The target is a predicted lactoylglutathione lyase from Mycobacteriales.

Target sequence: MARLQHDMIFINLPVSDLAASKRFYAGLGFKENTVFSDEHTASFEVSDAIVVMLLETARFSDFTKRPIVEKNGSREVLNCLSVCSTEDADEFVRRAQEFGGTITRELAAEGPMYGGAFDDPDGHGWELMYFDPEALAQMMPEG

Starting minibinder sequence: SPGERIVNGLKAALALQTYMRRNGLESDPAARAALKELFLEMAEAAEEDPTSYPKAIQKYKDAAAALDQ

Backbone model:
């Protein structure tokens, strides 16, 4: 079947304390779209195509009748972001810790990949990865 | 619900603004009118939402007015 066109992703995350979550995601270096934010919702640009929407729990419940997963309850999703260098990976994790996140997997090199993971203040999981371009090229037979 | 309309409006407006930026349409009158209409719809939804603050409603109206040129 032909692939349909999808130009953006909006990642909706329920949050218990919007002010704390805004500090965390701004601390990571994501840009808040203040025009597209209000007292119950904050919009953060991760990149031109990737947006994180922080919704207070009551507002998130406008979209679903299912229970919202509580912090430290269950894990459903891990969102993985690529980074441009090991230095960027180190800095990203440092920011996550500074602004209220919890490290869930220590940064480590595994072959051509360097990566780790953390939770945001509500326990939403993030991963990050860096692939060394030289190591990646050596893994590709044609290149 | 008014909450759904607000959040869906934010997503739609952000998507349209991104499309306008990618295609050089920031000054296009039809694109600006469409974005203005989304902000006005969000203001209307916020007026219907008992949890919305007057400041948020005015922000959507101001964003709509800023598209009049």
């Amino acid at each position: 079947m032909a692939r349909l066109q999808h130009d953006m992703i909006f990642i909706n995350l329920p949050v218990s304390d919007l002010a704390a979550s805004k500090r965390f995601y701004a601390g990571l270096g994501f840009k808040e779209n203040t025009v597209f934010s209000d007292e119950h919702t904050a919009s953060f640009e991760v990149s031109d195509a990737i947006v994180v929407m922080l919704l207070e729990t009551a507002r998130f419940s406008d979209f679903t009748k299912r229970p919202i997963v509580e912090k430290n309850g269950s894990r459903e999703v891990l969102n993985c972001l690529s980074v441009c260098s090991t230095e960027d990976a180190d800095e990203f994790v440092r920011r996550a810790q500074e602004f209220g996140g919890t490290i869930t997997r220590e940064l480590a090199a595994e072959g051509p990949m360097y990566g780790g993971a953390f939770d945001d203040p509500d326990g939403h999981g993030w991963e990050l990865m860096y692939f060394d371009p030289e190591a990646l090229a050596q893994m590709m037979p044609e290149g | 619900s008014p909450g759904e309309r607000i959040v869906n409006g934010l997503k739609a407006a952000l998507a349209l603004q991104t499309y306008m930026r990618r295609n050089g349409l920031e000054s296009d009158p039809a694109a600006r009118a469409a974005l203005k209409e989304l902000f006005l719809e969000m203001a209307e939804a916020a007026e219907e939402d008992p949890t919305s603050y007057p400041k948020a409603i005015q922000k959507y109206k101001d964003a709509a007015a800023a598209l009049d040129q």

All structures and binding effects described here are computed predictions, and none has been measured.

## Mutant 1: K11Y

K11Y is predicted to destabilize the complex, so the starting design remains the parent sequence. In the binder's first helix, K11 lies against target F10 and M53 and hydrogen-bonds to target N12. The mutant has no reliable bound structure, so a poor fit for the bulky ring is only an inference.

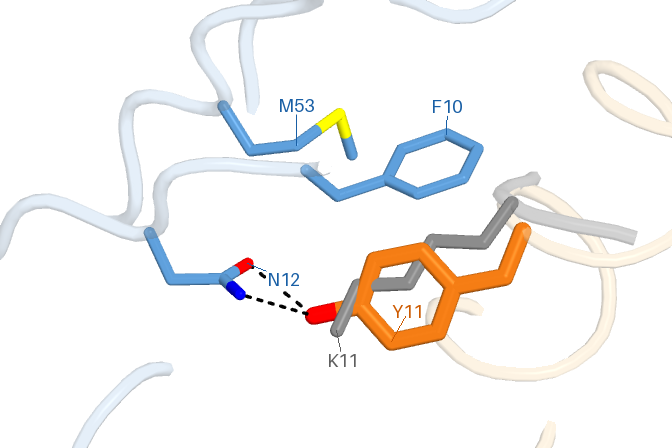
K11Y beside target F10, N12 and M53, with the old side chain in gray, the new one in orange and target residues in blue. Each close-up shows one of several predicted models, with close polar atoms joined by dashes; some don't hold up in repeat predictions, and the text doesn't count them.

## Mutant 2: Y53L/A56S

Together, Y53L and A56S are predicted to stabilize the complex, and both enter the parent sequence. At loop position 53, leucine keeps the tyrosine's packing and backbone hydrogen bond with target E39. In the third helix, A56 only grazes target D38 and E39, whereas serine offers a hydroxyl that hydrogen-bonds to E39. That bond may explain the gain, although neither substitution is tested alone.

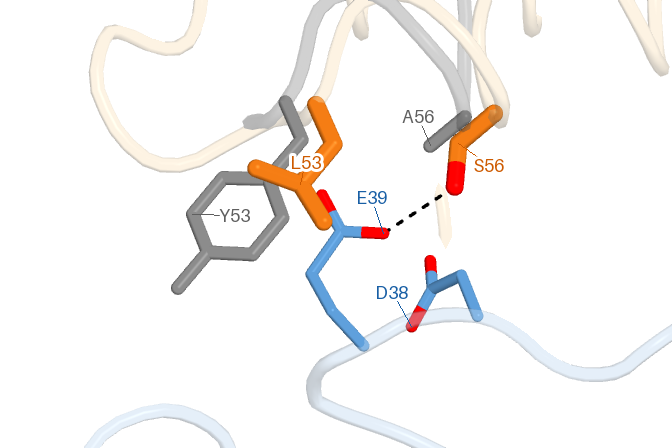
Y53L and A56S with target D38 and E39.

## Mutant 3: R22N/T51H

R22N/T51H is predicted to destabilize the complex and is set aside. R22, in the first helix, forms a salt bridge with target D48 and bonds to its backbone, while the shorter, neutral asparagine hardly reaches it. In the loop, histidine retains T51's packing and backbone bond with target H40 but loses the other hydrogen bonds to target H40 and R59. Binder T18 also leaves target M8. Any of these losses could contribute.

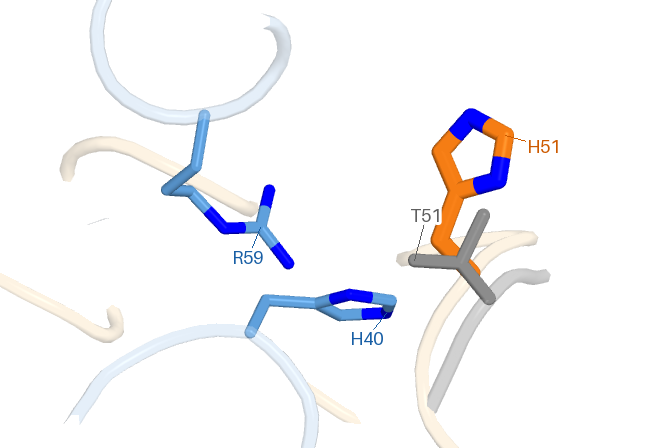
T51H with target H40 and R59.

## Mutant 4: K11N/D49A

The prediction for K11N/D49A is a strongly destabilized complex, and the parent sequence stands. Asparagine lacks the long hydrocarbon stretch that K11 lays against target F10 and M53. Alanine cannot replace the salt bridge from binder loop residue D49 to target R59. Either loss may matter, but the mutant cannot be placed on the target with confidence.

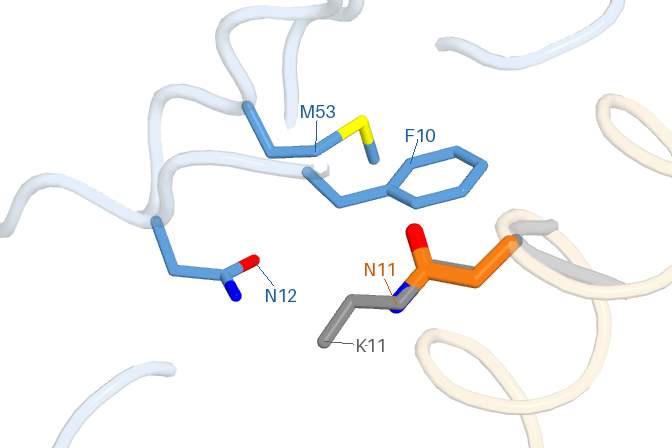
K11N with target F10, N12 and M53.

## Mutant 5: L10V/S56N

L10V/S56N leaves predicted stability about the same and is not kept. In the first helix, valine preserves L10's contacts with target F36 and M53 but falls short of T41. Asparagine at binder position 56 still bonds to target E39 and also rests against D38. Elsewhere, binder M42 gains contact with target F36, while binder K11 and L14 lose target M53 and V51, respectively. These shifts may offset one another.

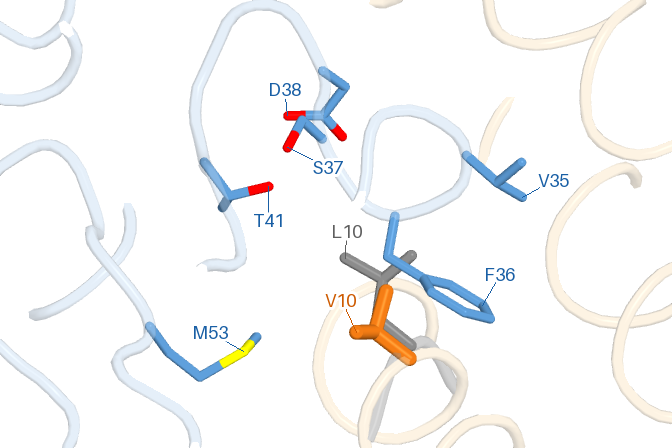
L10V among target V35, F36, S37, D38, T41 and M53.

## Mutant 6: A46K

A46K is predicted to stabilize the complex greatly and joins the parent sequence. Alanine at this second-helix position makes no lasting contact with the target. Lysine forms salt bridges with target D38 and E39, and its length and positive charge appear well matched to this acidic loop.

Nearby contacts rearrange too. Binder K59 gains a hydrogen bond to the backbone of target V35, and binder Y60 trades its bond to target D38 for bonds to the backbone of V35 and S37. Binder F39 loses contact with target V35. The benefit belongs to A46K, though some may arise through these neighbors.

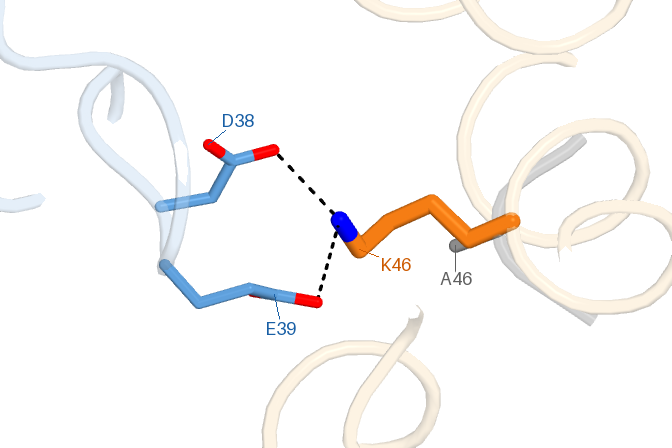
A46K with target D38 and E39.

## Mutant 7: L10R/L14A

L10R/L14A is predicted to destabilize the complex severely and is dropped. In the parent sequence, these first-helix leucines cover a largely nonpolar surface: L10 meets target F36 and T41, and L14 meets target F10, F36 and V51. No dependable bound model emerges for the mutant. Arginine would bring a charge into this patch and alanine would leave a gap, so either could be responsible.

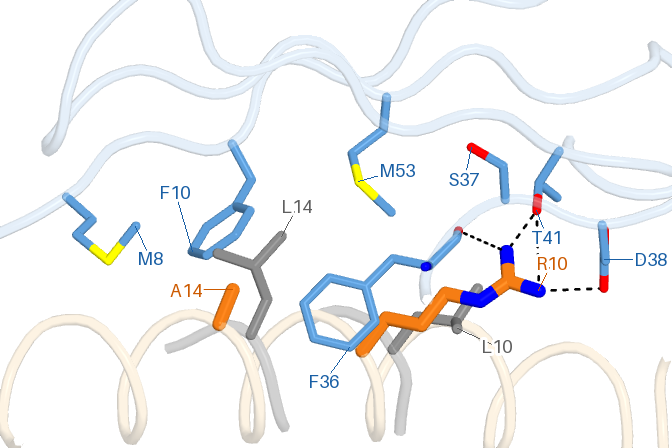
L10R and L14A with target M8, F10, F36, S37, D38, T41 and M53.

## Mutant 8: G3Y/D49E

With G3Y/D49E, the complex is predicted to be much less stable, and neither substitution is retained. G3, in the first helix, sits at the edge of contact with target R59, D62 and F63, where a tyrosine might be crowded. Glutamate keeps the charge of binder D49, but its extra length could disturb the salt bridge to target R59. The mutant's placement is too uncertain to check either idea.

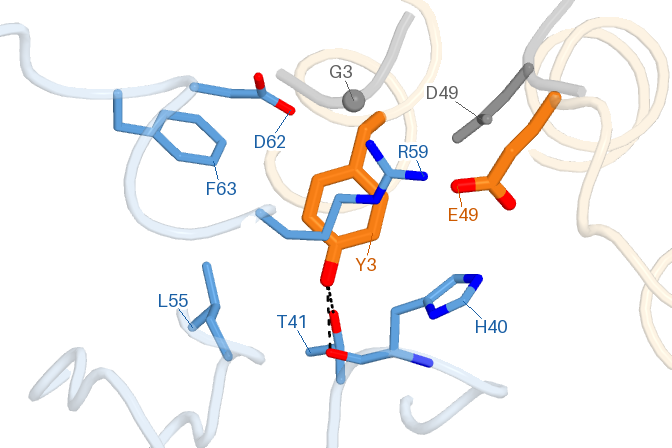
G3Y and D49E with target H40, T41, L55, R59, D62 and F63.

## Mutant 9: I6E/K59L

I6E/K59L is predicted to destabilize the complex sharply, leaving the parent sequence in place. From the third helix, K59 hydrogen-bonds to the backbone of target T34, V35 and S37, which a leucine side chain cannot do. I6, in the first helix, only brushes target D38 and R59, and a glutamate there might be repelled by D38. Without a trustworthy bound structure, both explanations are tentative.

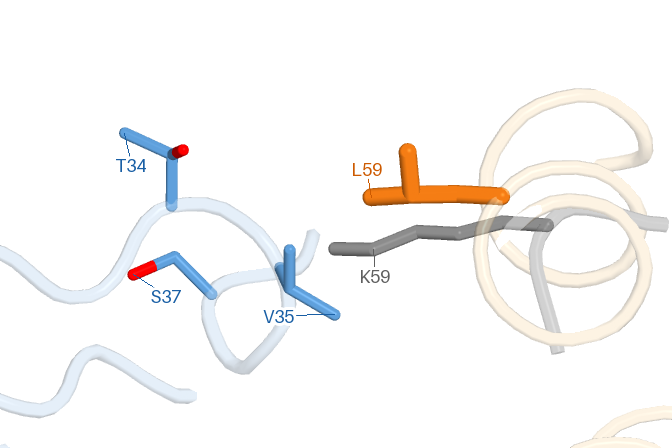
K59L with target T34, V35 and S37.

## Mutant 10: K11L/R22Y

A large destabilization is predicted for K11L/R22Y, which is discarded. Tyrosine cannot reproduce the salt bridge from binder R22 to target D48, while leucine could in principle suit target F10 and M53, where binder K11 rests. The mutant has no clear binding position, and the parent's contacts do not establish why the penalty is so large.

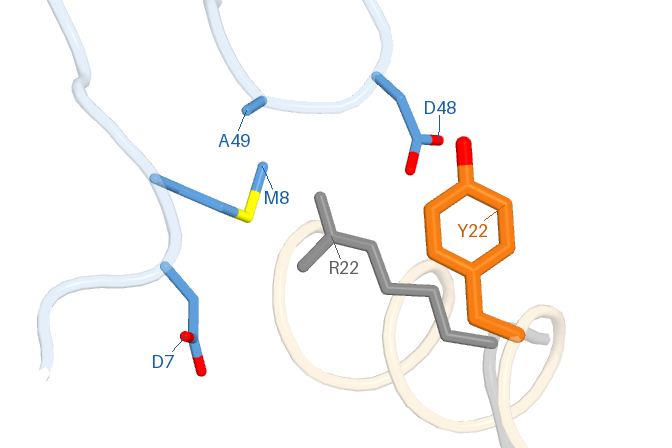
R22Y, laid onto the parent's pose, with target D7, M8, D48 and A49.

## Mutant 11: K11I/A13G

K11I/A13G is predicted to stabilize the complex and becomes the parent sequence. Isoleucine keeps the contacts with target F10 and M53 without placing a charge beside them. Glycine, also in the first helix, gives up most of A13's contact with target F36. Binder L14 and Q17 now reach target N33, the latter by a hydrogen bond, and binder F39 regains target V35.

A better nonpolar fit at position 11 is plausible, but the substitutions cannot be credited separately. The poor results with K11Y and K11L/R22Y caution against assuming that any hydrophobic residue will serve.

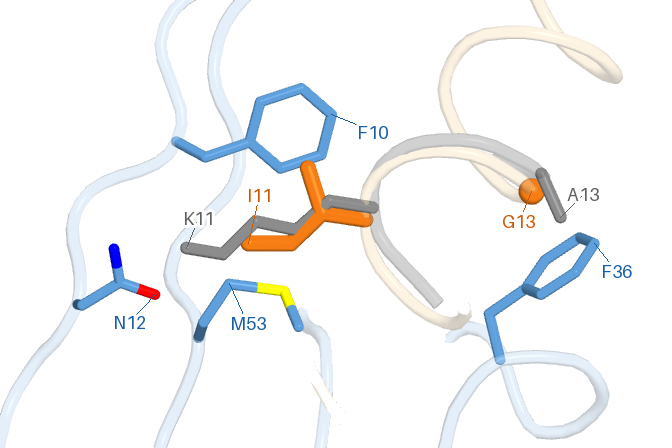
K11I and A13G with target F10, N12, F36 and M53.

## Mutant 12: E4K/R22A

E4K/R22A has little predicted effect on stability and is not adopted. In the first helix, lysine lies against target D62 and F63 just as E4 does, despite the reversed charge. Alanine gives up R22's hydrogen bond to the backbone of target D48. Unless the effects cancel, R22 is dispensable here, so its loss alone may not explain mutants 3 and 10.

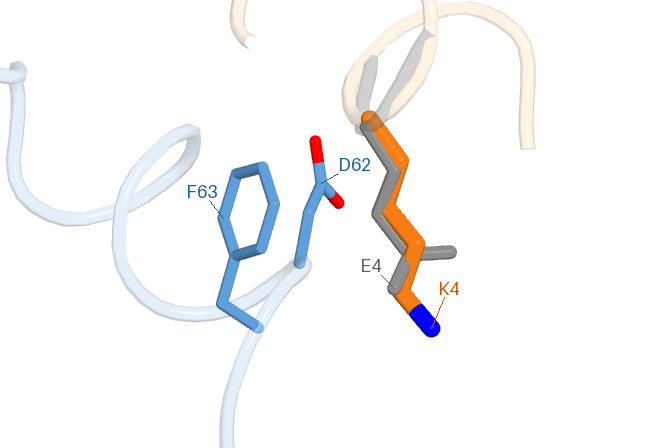
E4K with target D62 and F63.

## Mutant 13: L14H/L53Y

Predicted stability is essentially unchanged by L14H/L53Y, and the parent sequence stays. Histidine keeps L14's contacts with target F10, N33, F36 and V51 and adds hydrogen bonds to target N33, S43 and E45. Tyrosine at binder position 53 loses the backbone bond to target E39 but touches target D38 and H40 and bonds to R59. The cost of stripping water from polar groups may cancel the value of the new bonds.

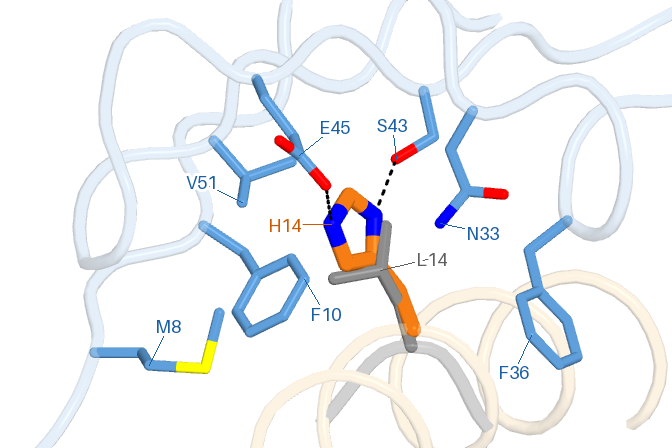
L14H among target M8, F10, N33, F36, S43, E45 and V51.

## Mutant 14: L14H/T51S

L14H/T51S is predicted to be roughly neutral and is not carried forward. Histidine again preserves the leucine's packing, this time bonding to target N33 and S43. Serine keeps T51's hydrogen bonds to target H40 and R59. Set beside T51H in mutant 3, this suggests that a small hydroxyl-bearing side chain suits position 51.

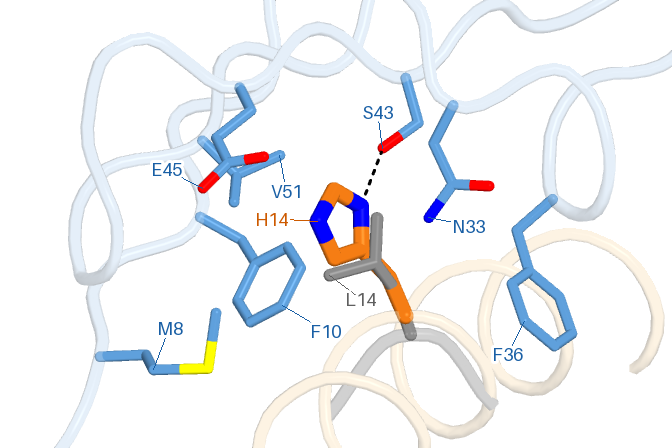
L14H with target M8, F10, N33, F36, S43, E45 and V51.

## Mutant 15: N8S

N8S is predicted neither to stabilize nor to destabilize the complex appreciably, so N8 stays. Both side chains at this first-helix position merely skim target F63, which probably explains the indifference.

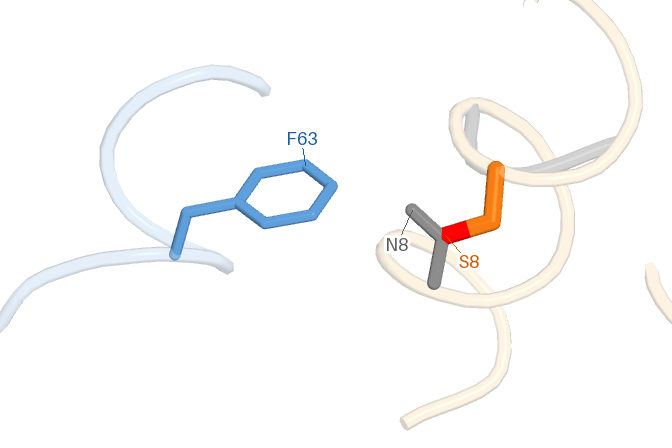
N8S beside target F63.

## Mutant 16: F39L

F39L leaves the modelled complex about as stable as before and is not kept. In the second helix, F39 contacts target V35 and F36, while the smaller leucine reaches only F36. Binder K59 also loses its packing against target V35, but binder M42 gains contact with target F36, perhaps compensating.

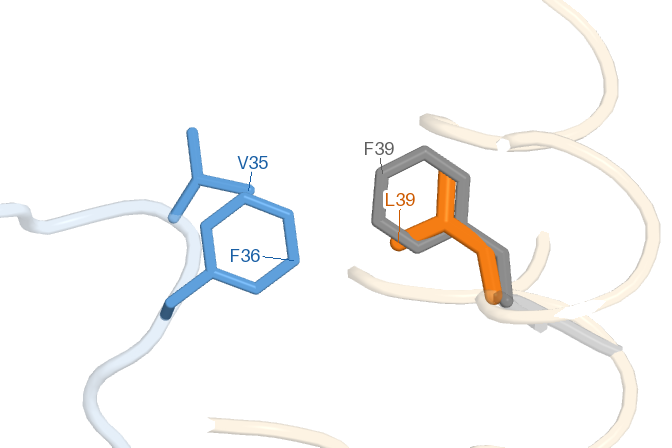
F39L with target V35 and F36.

## The resulting design

The best design overall is mutant 11, which carries K11I/A13G/A46K/Y53L/A56S relative to the start. It is predicted to form a far more stable complex than the starting design, with a confidently modelled interface.

Final sequence: SPGERIVNGLIAGLALQTYMRRNGLESDPAARAALKELFLEMAEAKEEDPTSLPKSIQKYKDAAAALDQ

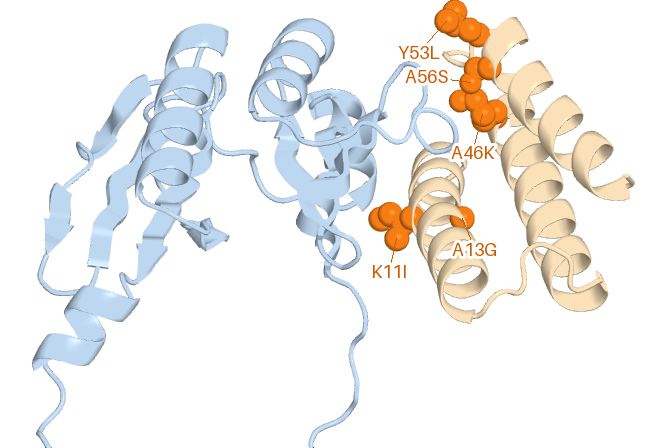
The final complex, with the target in pale blue, the binder in pale orange and side chains that differ from the start as orange spheres.

## What the target asks of a binder

The predictions favor a nonpolar face on the binder's first helix, with V7, L10, I11 and L14 covering target F10, F36, V51, M53, L55 and F63. Valine at position 10 and histidine at 14 are tolerated in the combinations tried.

Around the target loop from T34 to H40, they favor specific polar partners. The clearest evidence is for lysine at binder position 46, opposite target D38 and E39. The favored arrangement also has a small hydrogen-bonding residue at 56, K59 and Y60 bonding to the target backbone, threonine or serine at 51, and D49 paired with target R59. Binder positions 4, 8 and 39 appear more forgiving, and 53 accepts leucine or tyrosine.

The predictions argue directly against tyrosine at binder position 11. On the weaker evidence of paired substitutions, they also discourage asparagine or leucine at 11, arginine at 10, alanine at 14, tyrosine at 3 or 22, glutamate at 6, histidine at 51, and replacing D49 or K59.